Shaping a nanobody against a cupredoxin domain

A tyrosine stands out at this binding site, sharing a loop with a histidine and meeting several binder side chains at once. It belongs to our target, a cupredoxin domain-containing protein from Actinomycetes.

Target sequence: MTSAQAGGAGSASVSSTTITIADFAYGTPVTVVPGGTVTVINNDDVPHTVTSDGPGVFDVNIGPGDTVTFAAPTESGSYDFHCSYHPNMHGSLVVQGQ

Starting nanobody (VHH): QVQLQESGGGSVQAGGSLRLSCVASGSTSSIALMDWYRQAPGKQRELVAGITRRGSAIYGDFVKGRFTISRDNAKNTVYLQMDSLKPEDTAVYYCAALRWSRYGSDKIYWGHGTQVTVSS

A model of the two together, with the target as the first chain:
């Protein structure tokens, strides 16, 4: 039962816990468990952030070509975010428990 | 230190065109972003266009295909071609440069701005 290379087979998307930034875009919303690890891969050659629209929930800086991680919020819900350098870049993180 | 010099602003009639330039000088080797912003009287400063080093671009929603950002990395220069200008495009246009360092603080440098005025 190990599709070790591909991970999940039920979706056409990449891992649901990874935000991949390319061409000033965050991609489709990812879903993570409360407190789960979110990975951010910045494929642009300029820096970006993942900054919650609500104040103080998360604010993650990712350099050009870097990968960072952060812990998702502990309360379930939908968390919209933007880039502090490019405020019209919008994304969403869904926190959904077991 | 980074210094930014905008040029190319002026007055045009609605439907006209302008081409803005911004040249960065000084300690330019760690500049990661060079973008255009604008600020109209009584409004907040808003992103007009951003560009990656490889030429991918983002535009403010209000641009609607009328503006084109480009850059010349060898000259540390970004350009904003503005076509089909409207009176609501009247604003001071600012070049912004972000110095990025893996181990240092980010620093945003702003130009002095260039006025664009569009008459109906």
């Amino acid at each position: 039962m190990t599709s070790a290379q591909a991970g999940g087979a039920g979706s056409a998307s990449v891992s649901s816990t990874t935000i991949t930034i390319a061409d000033f875009a965050y991609g489709t919303p990812v879903t993570v468990v409360p407190g789960g690890t979110v990975t951010v891969i910045n494929n642009d050659d300029v820096p970006h952030t993942v900054t919650s629209d609500g104040p103080g929930v998360f604010d993650v800086n990712i350099g050009p070509g870097d990968t960072v991680t952060f812990a998702a919020p502990t309360e379930s819900g939908s968390y919209d975010f933007h880039c502090s350098y490019h405020p019209n870049m919008h994304g969403s993180l869904v926190v959904q428990g077991q | 230190q980074v210094q930014l010099q905008e040029s190319g602003g002026g007055s045009v009639q609605a439907g006209g065109s302008l081409r803005l330039s911004c040249v960065a000088s000084g300690s330019t080797s760690s500049i990661a972003l060079m973008d255009w912003y604008r600020q109209a009287p009584g409004k907040q400063r808003e992103l007009v266009a951003g560009i990656t080093r490889r030429g991918s671009a983002i535009y403010g929603d209000f641009v609607k295909g009328r503006f084109t950002i480009s850059r010349d990395n060898a000259k540390n220069t970004v350009y904003l071609q503005m076509d089909s200008l409207k009176p609501e495009d009247t604003a001071v246009y600012y070049c912004a440069a972000l110095r990025w360092s893996r181990y240092g603080s980010d620093k945003i440098y702003w130009g002095h701005g260039t006025q664009v005025t569009v008459s109906s």

Every structure and binding effect here is inferred by computation, and none is measured. Numbering runs sequentially along each chain, without an antibody scheme.

The tyrosine is target Y85, and its loop faces both the nanobody's framework and its binding loops, the CDRs. CDR1 rests on target V46 and P47, CDR2 covers target F24 and the acidic D23, D44 and D45, and CDR3 reaches the stretch from target N61 to D66. Each trial alters the template, meaning the best design so far. Residues belong to the binder unless marked as the target's.

1. Problem: What does D106P do in CDR3? Solution: Predicted affinity is higher, and the mutation joins the template. The aspartate hydrogen-bonds to target N61 and Y85, whereas proline only grazes that tyrosine, and framework L47 gains contact with target P87. Proline may stiffen the loop or spare it the cost of burying a charge, outweighing the lost bonds.

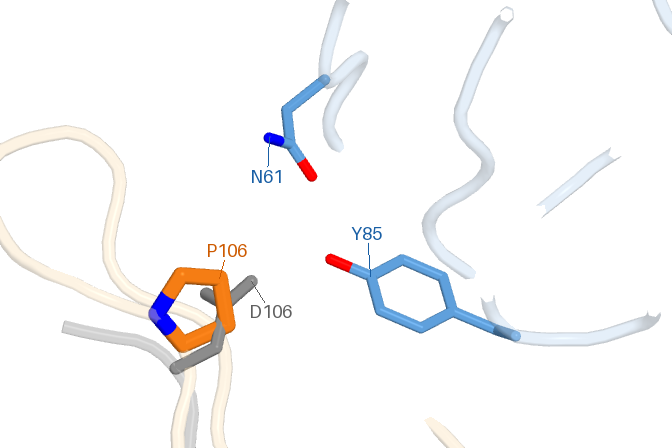
D106P is shown near target N61 and Y85, with the old side chain gray, the new one orange and target residues blue. These views use one predicted model apiece and draw its polar contacts as dashes; the text follows the consensus of the predictions, so the two can differ.

2. Problem: How does the larger side chain of L33W fare in CDR1? Solution: Predicted binding is weaker, so leucine stays. Tryptophan keeps leucine's contacts with target V46, Y85 and H86 but loses target P47. Although R54 gains a salt bridge to target D44, L47 leaves target P87 and W100 leaves target N61. The bulk seems to unsettle the surrounding fit.

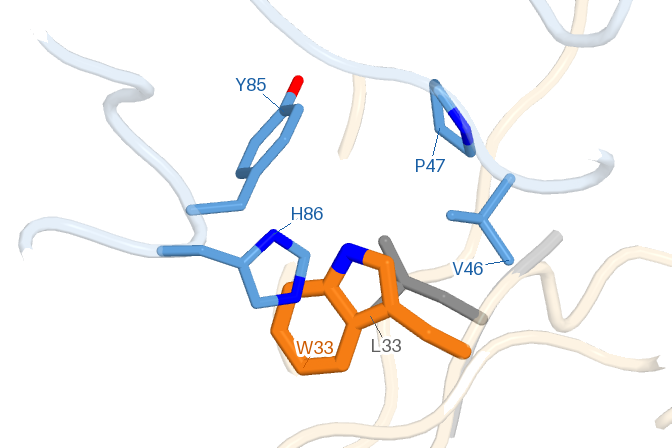
L33W is shown with target V46, P47, Y85 and H86.

3. Problem: Does R54K, one positive residue for another in CDR2, matter? Solution: It is predicted to be harmless but offers no gain, and arginine remains. The backbone hydrogen bond to target D45 survives, while the salt bridge to that aspartate becomes simple packing. This suggests that the charge pair contributes little.

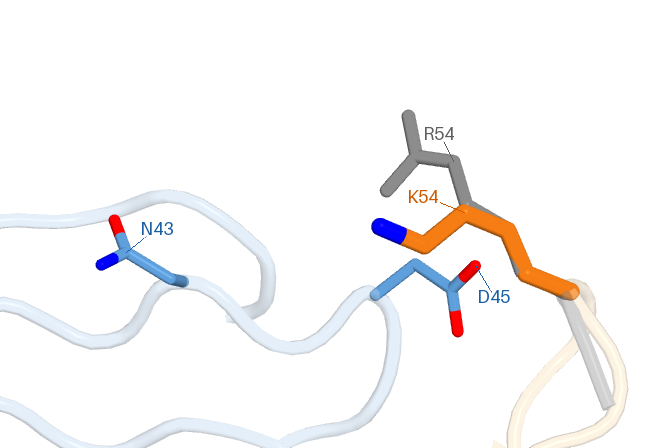
R54K appears beside target N43 and D45.

4. Problem: What follows when S56R adds a positive charge to CDR2? Solution: A large predicted loss, and the template keeps serine. Serine nestles against target D23 and hydrogen-bonds to it, while arginine forms salt bridges with target D23 and D44. New packing appears on target F24 and Y85, but A32 and L33 lose target P47, and D35 loses its hydrogen bond to target H86. Accommodating the long side chain may pull the binder off more valuable contacts.

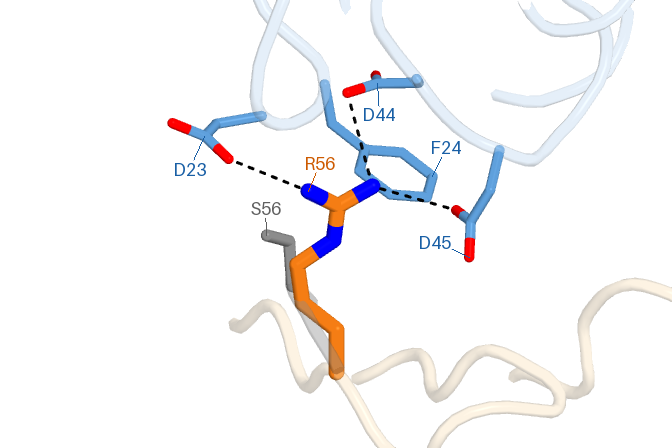
S56R is drawn with target D23, F24, D44 and D45.

5. Problem: What comes of placing an aromatic ring in CDR2 with R53Y? Solution: Predicted binding is stronger, and Y53 is carried forward. Like arginine, tyrosine lies against target D45 and hydrogen-bonds to it through the backbone. It also reaches target V46, and covering that nonpolar side chain plausibly supplies the gain.

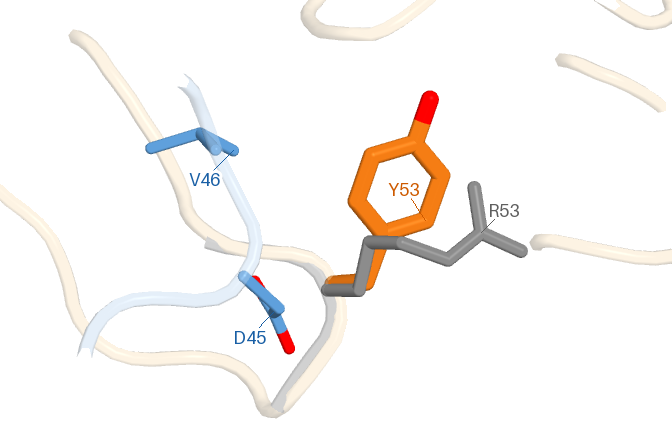
R53Y is shown next to target D45 and V46.

6. Problem: How does CDR2 respond to G50L/Y53A? Solution: The pair is far inferior by the score and is dropped. In the template, G50 lightly brushes target F24, and Y53 covers target D45 and V46. The variant cannot be placed reliably on the target. Crowding by leucine, loss of the ring, or both could be responsible.

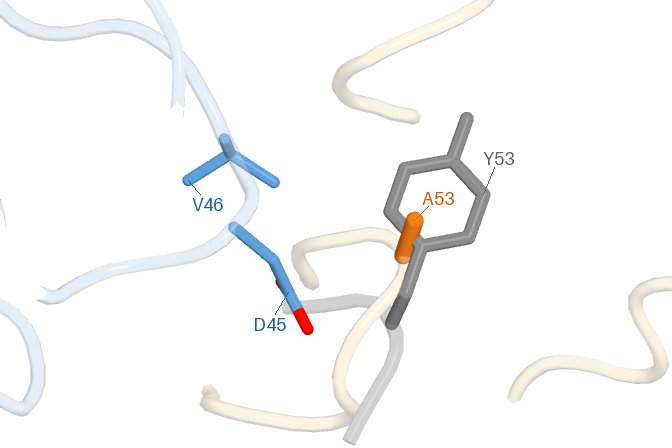
Y53A is laid onto the earlier design's pose, beside target D45 and V46.

7. Problem: What is the effect of L98N in CDR3? Solution: Predicted affinity is much lower, so L98 is retained. Leucine sits against the rings of target P47 and Y85, while the variant has no dependable binding position. Asparagine is similar in size but polar, which suggests that this spot needs a hydrophobic surface.

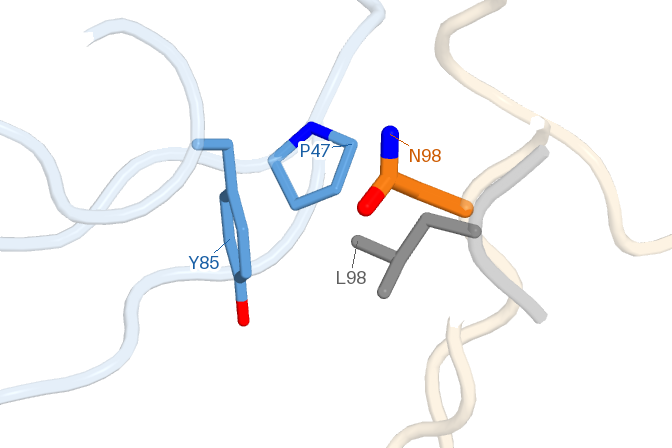
L98N is overlaid on the earlier design's pose, with target P47 and Y85.

8. Problem: Where does I51V/Y53L, another CDR2 pair, lead? Solution: Predicted binding is far weaker, and neither mutation is kept. Position 51 skims target F24 and V46 with either side chain. L53 holds on to target D45 but loses target V46, while R102 gains a salt bridge to target D66. The missing ring may contribute, though these modest shifts do not explain so large a drop.

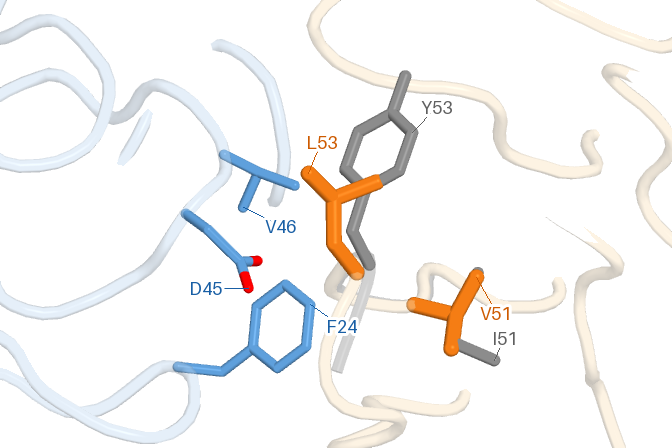
I51V/Y53L is shown with target F24, D45 and V46.

9. Problem: What happens when W100Y exchanges aromatic residues in CDR3? Solution: The mutation is predicted to be harmful, and the template stands. Tryptophan spans target P47, N61, I62, G63 and P64. Tyrosine adds a hydrogen bond to the backbone of target G63 but gives up target N61 and I62. In this setting, the bond apparently fails to repay the lost packing.

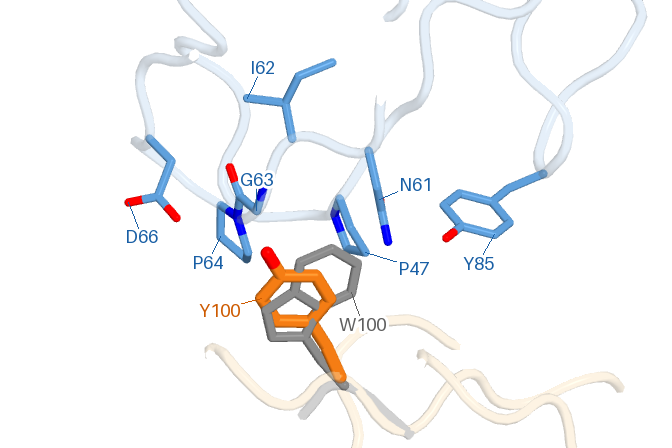
W100Y appears among target P47, N61, I62, G63, P64, D66 and Y85.

10. Problem: How does A32V/D35G play out in CDR1? Solution: It brings a large predicted loss and is set aside. A32 rests on target P47 and D35 hydrogen-bonds to target H86, but the variant's placement is uncertain. Valine may crowd the proline, and glycine has no side chain to make the bond. The trial cannot separate these effects.

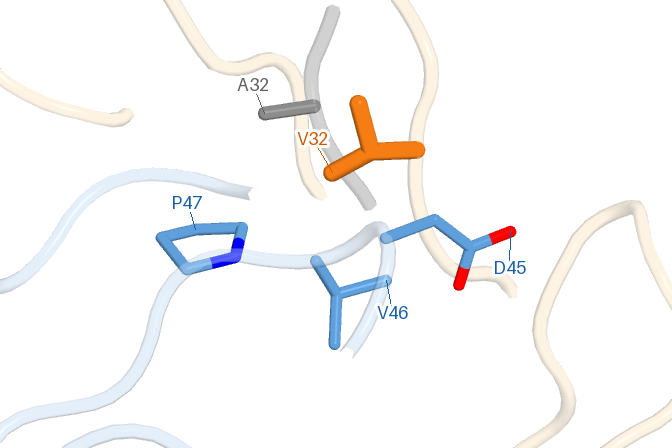
A32V is drawn near target D45, V46 and P47.

11. Problem: What does a negative charge from I58D do in CDR2? Solution: Predicted affinity is sharply lower, and isoleucine stays. I58 leans on target F24 and N88, and no trustworthy complex emerges with aspartate. Burying a carboxylate against phenylalanine, near an already acidic patch, is probably costly.

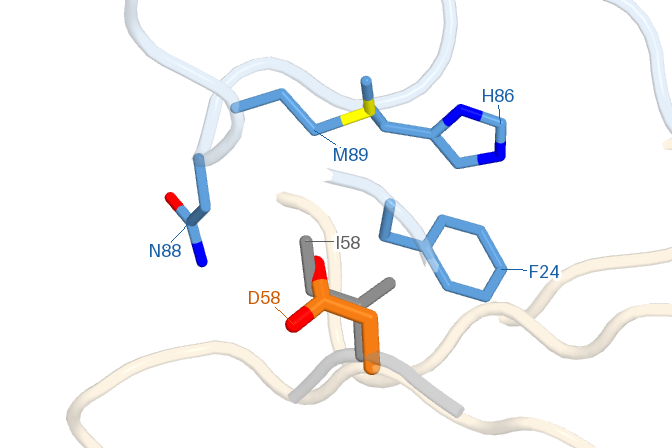
I58D is shown with target F24, H86, N88 and M89.

12. Problem: And G50Y, on its own in CDR2? Solution: It is predicted to be very harmful, so glycine remains. G50 only just reaches target F24, and tyrosine leaves the binder without a reliable placement. Together with trial 6, this suggests there is little room for a large side chain here.

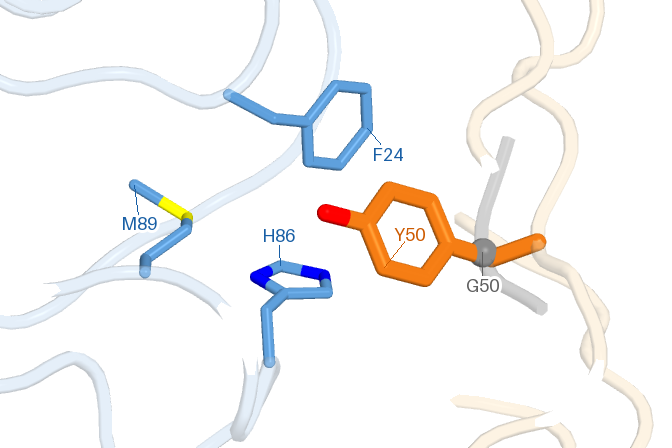
G50Y appears beside target F24, H86 and M89.

13. Problem: Does removing a CDR3 charge with R99I make a difference? Solution: Predicted affinity is essentially unchanged, and the template keeps R99. Neither residue makes a lasting contact with the target, which probably explains why such different side chains are tolerated.

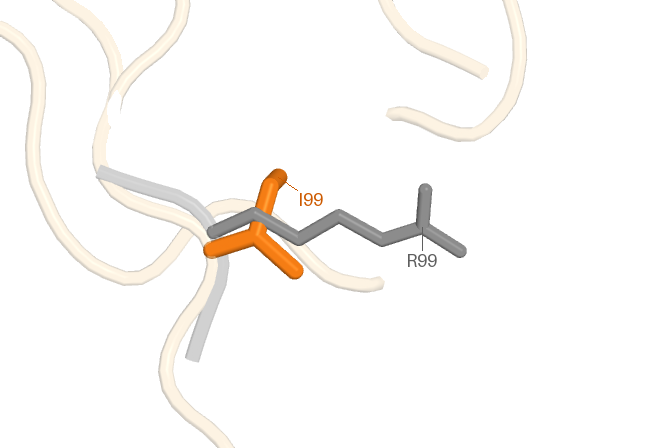
R99I is shown with no target residue close enough to draw.

14. Problem: How does Y53V compare in CDR2? Solution: It is inferior by the score, so tyrosine stays. Valine preserves the backbone hydrogen bond and packing with target D45 but misses target V46. Arginine and leucine miss it too, supporting the idea that the ring's reach is what counts.

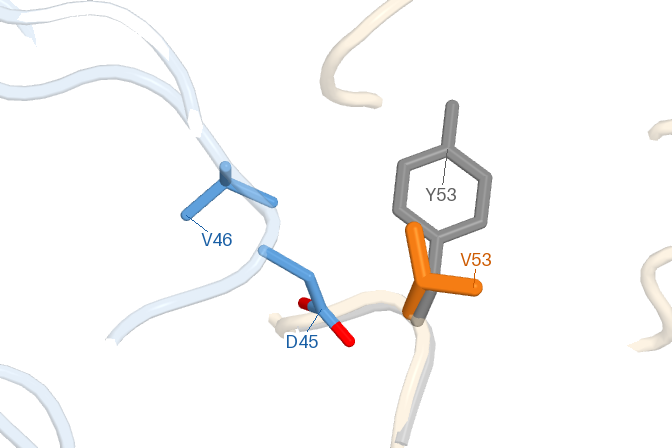
Y53V is drawn with target D45 and V46.

15. Problem: What results from Y59L/L98F, spanning CDR2 and CDR3? Solution: Predicted binding is much weaker, and both mutations are discarded. L59 retains the backbone hydrogen bond to target N88, while F98 keeps target Y85 but loses target P47. L33 trades target P47 and Y85 for target H86, and P106 settles against target Y85. Disturbed packing around the target's proline is a plausible cause, but Y59L may share the blame.

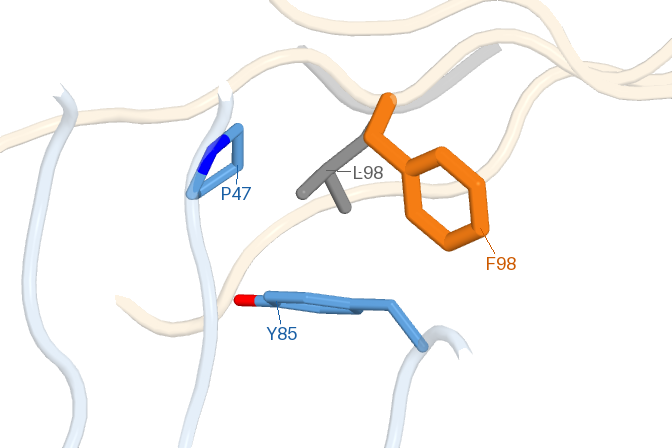
L98F is shown beside target P47 and Y85.

16. Problem: What does L33G/W100Y do across CDR1 and CDR3? Solution: Predicted affinity is higher, and the pair enters the template. Glycine gives up leucine's packing on target V46, P47 and Y85, merely brushing the valine. Y100 lacks tryptophan's contact with target P64, but covers target P47, N61, I62 and G63 and hydrogen-bonds to the last one's backbone. New bonds run from the backbone of R99 to target Y85, and from those of S101 and R102 to target N61. Since W100Y alone is a predicted loss, removing leucine may let CDR3 settle closer. L33G is not tested alone.

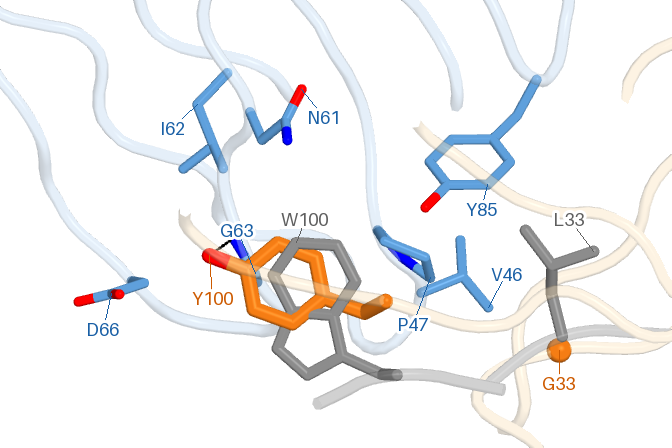
L33G/W100Y appears with target V46, P47, N61, I62, G63, D66 and Y85.

The best design overall carries L33G/R53Y/W100Y/D106P. Its predicted binding is far stronger than that of the starting nanobody, and its interface is modelled with confidence.

Final sequence: QVQLQESGGGSVQAGGSLRLSCVASGSTSSIAGMDWYRQAPGKQRELVAGITYRGSAIYGDFVKGRFTISRDNAKNTVYLQMDSLKPEDTAVYYCAALRYSRYGSPKIYWGHGTQVTVSS

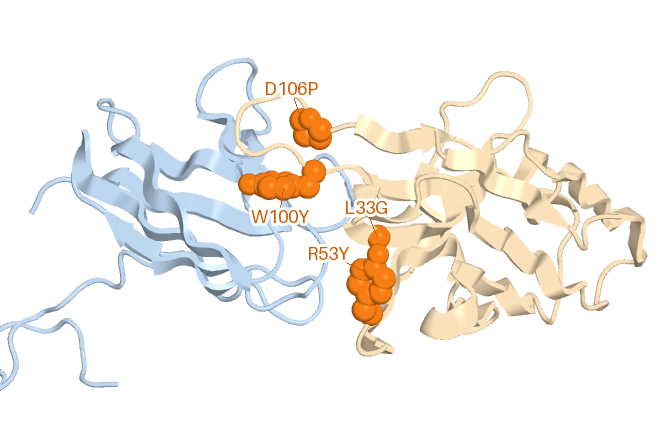
The whole final complex shows the target in pale blue and the binder in pale orange, with side chains that differ from the start as orange spheres.

What does this target want from a binder? The predictions favor closely fitted nonpolar contacts: leucine at 98 against target P47 and Y85, isoleucine at 58 against target F24, and tyrosine at 53 reaching target V46. In CDR3 they prefer proline to aspartate at 106, and tyrosine at 100 when paired with glycine at 33. Hydrogen bonds surround this packing, from D35 to target H86, from S56 to target D23, and from the binder's backbone to target D45, N61, Y85 and N88.

Positions 54 and 99 tolerate the substitutions tried. The predictions argue against bulky residues at 33 and 50, polar replacements at 58 and 98, and a long arginine at 56, even though its charge complements the target's acidic patch.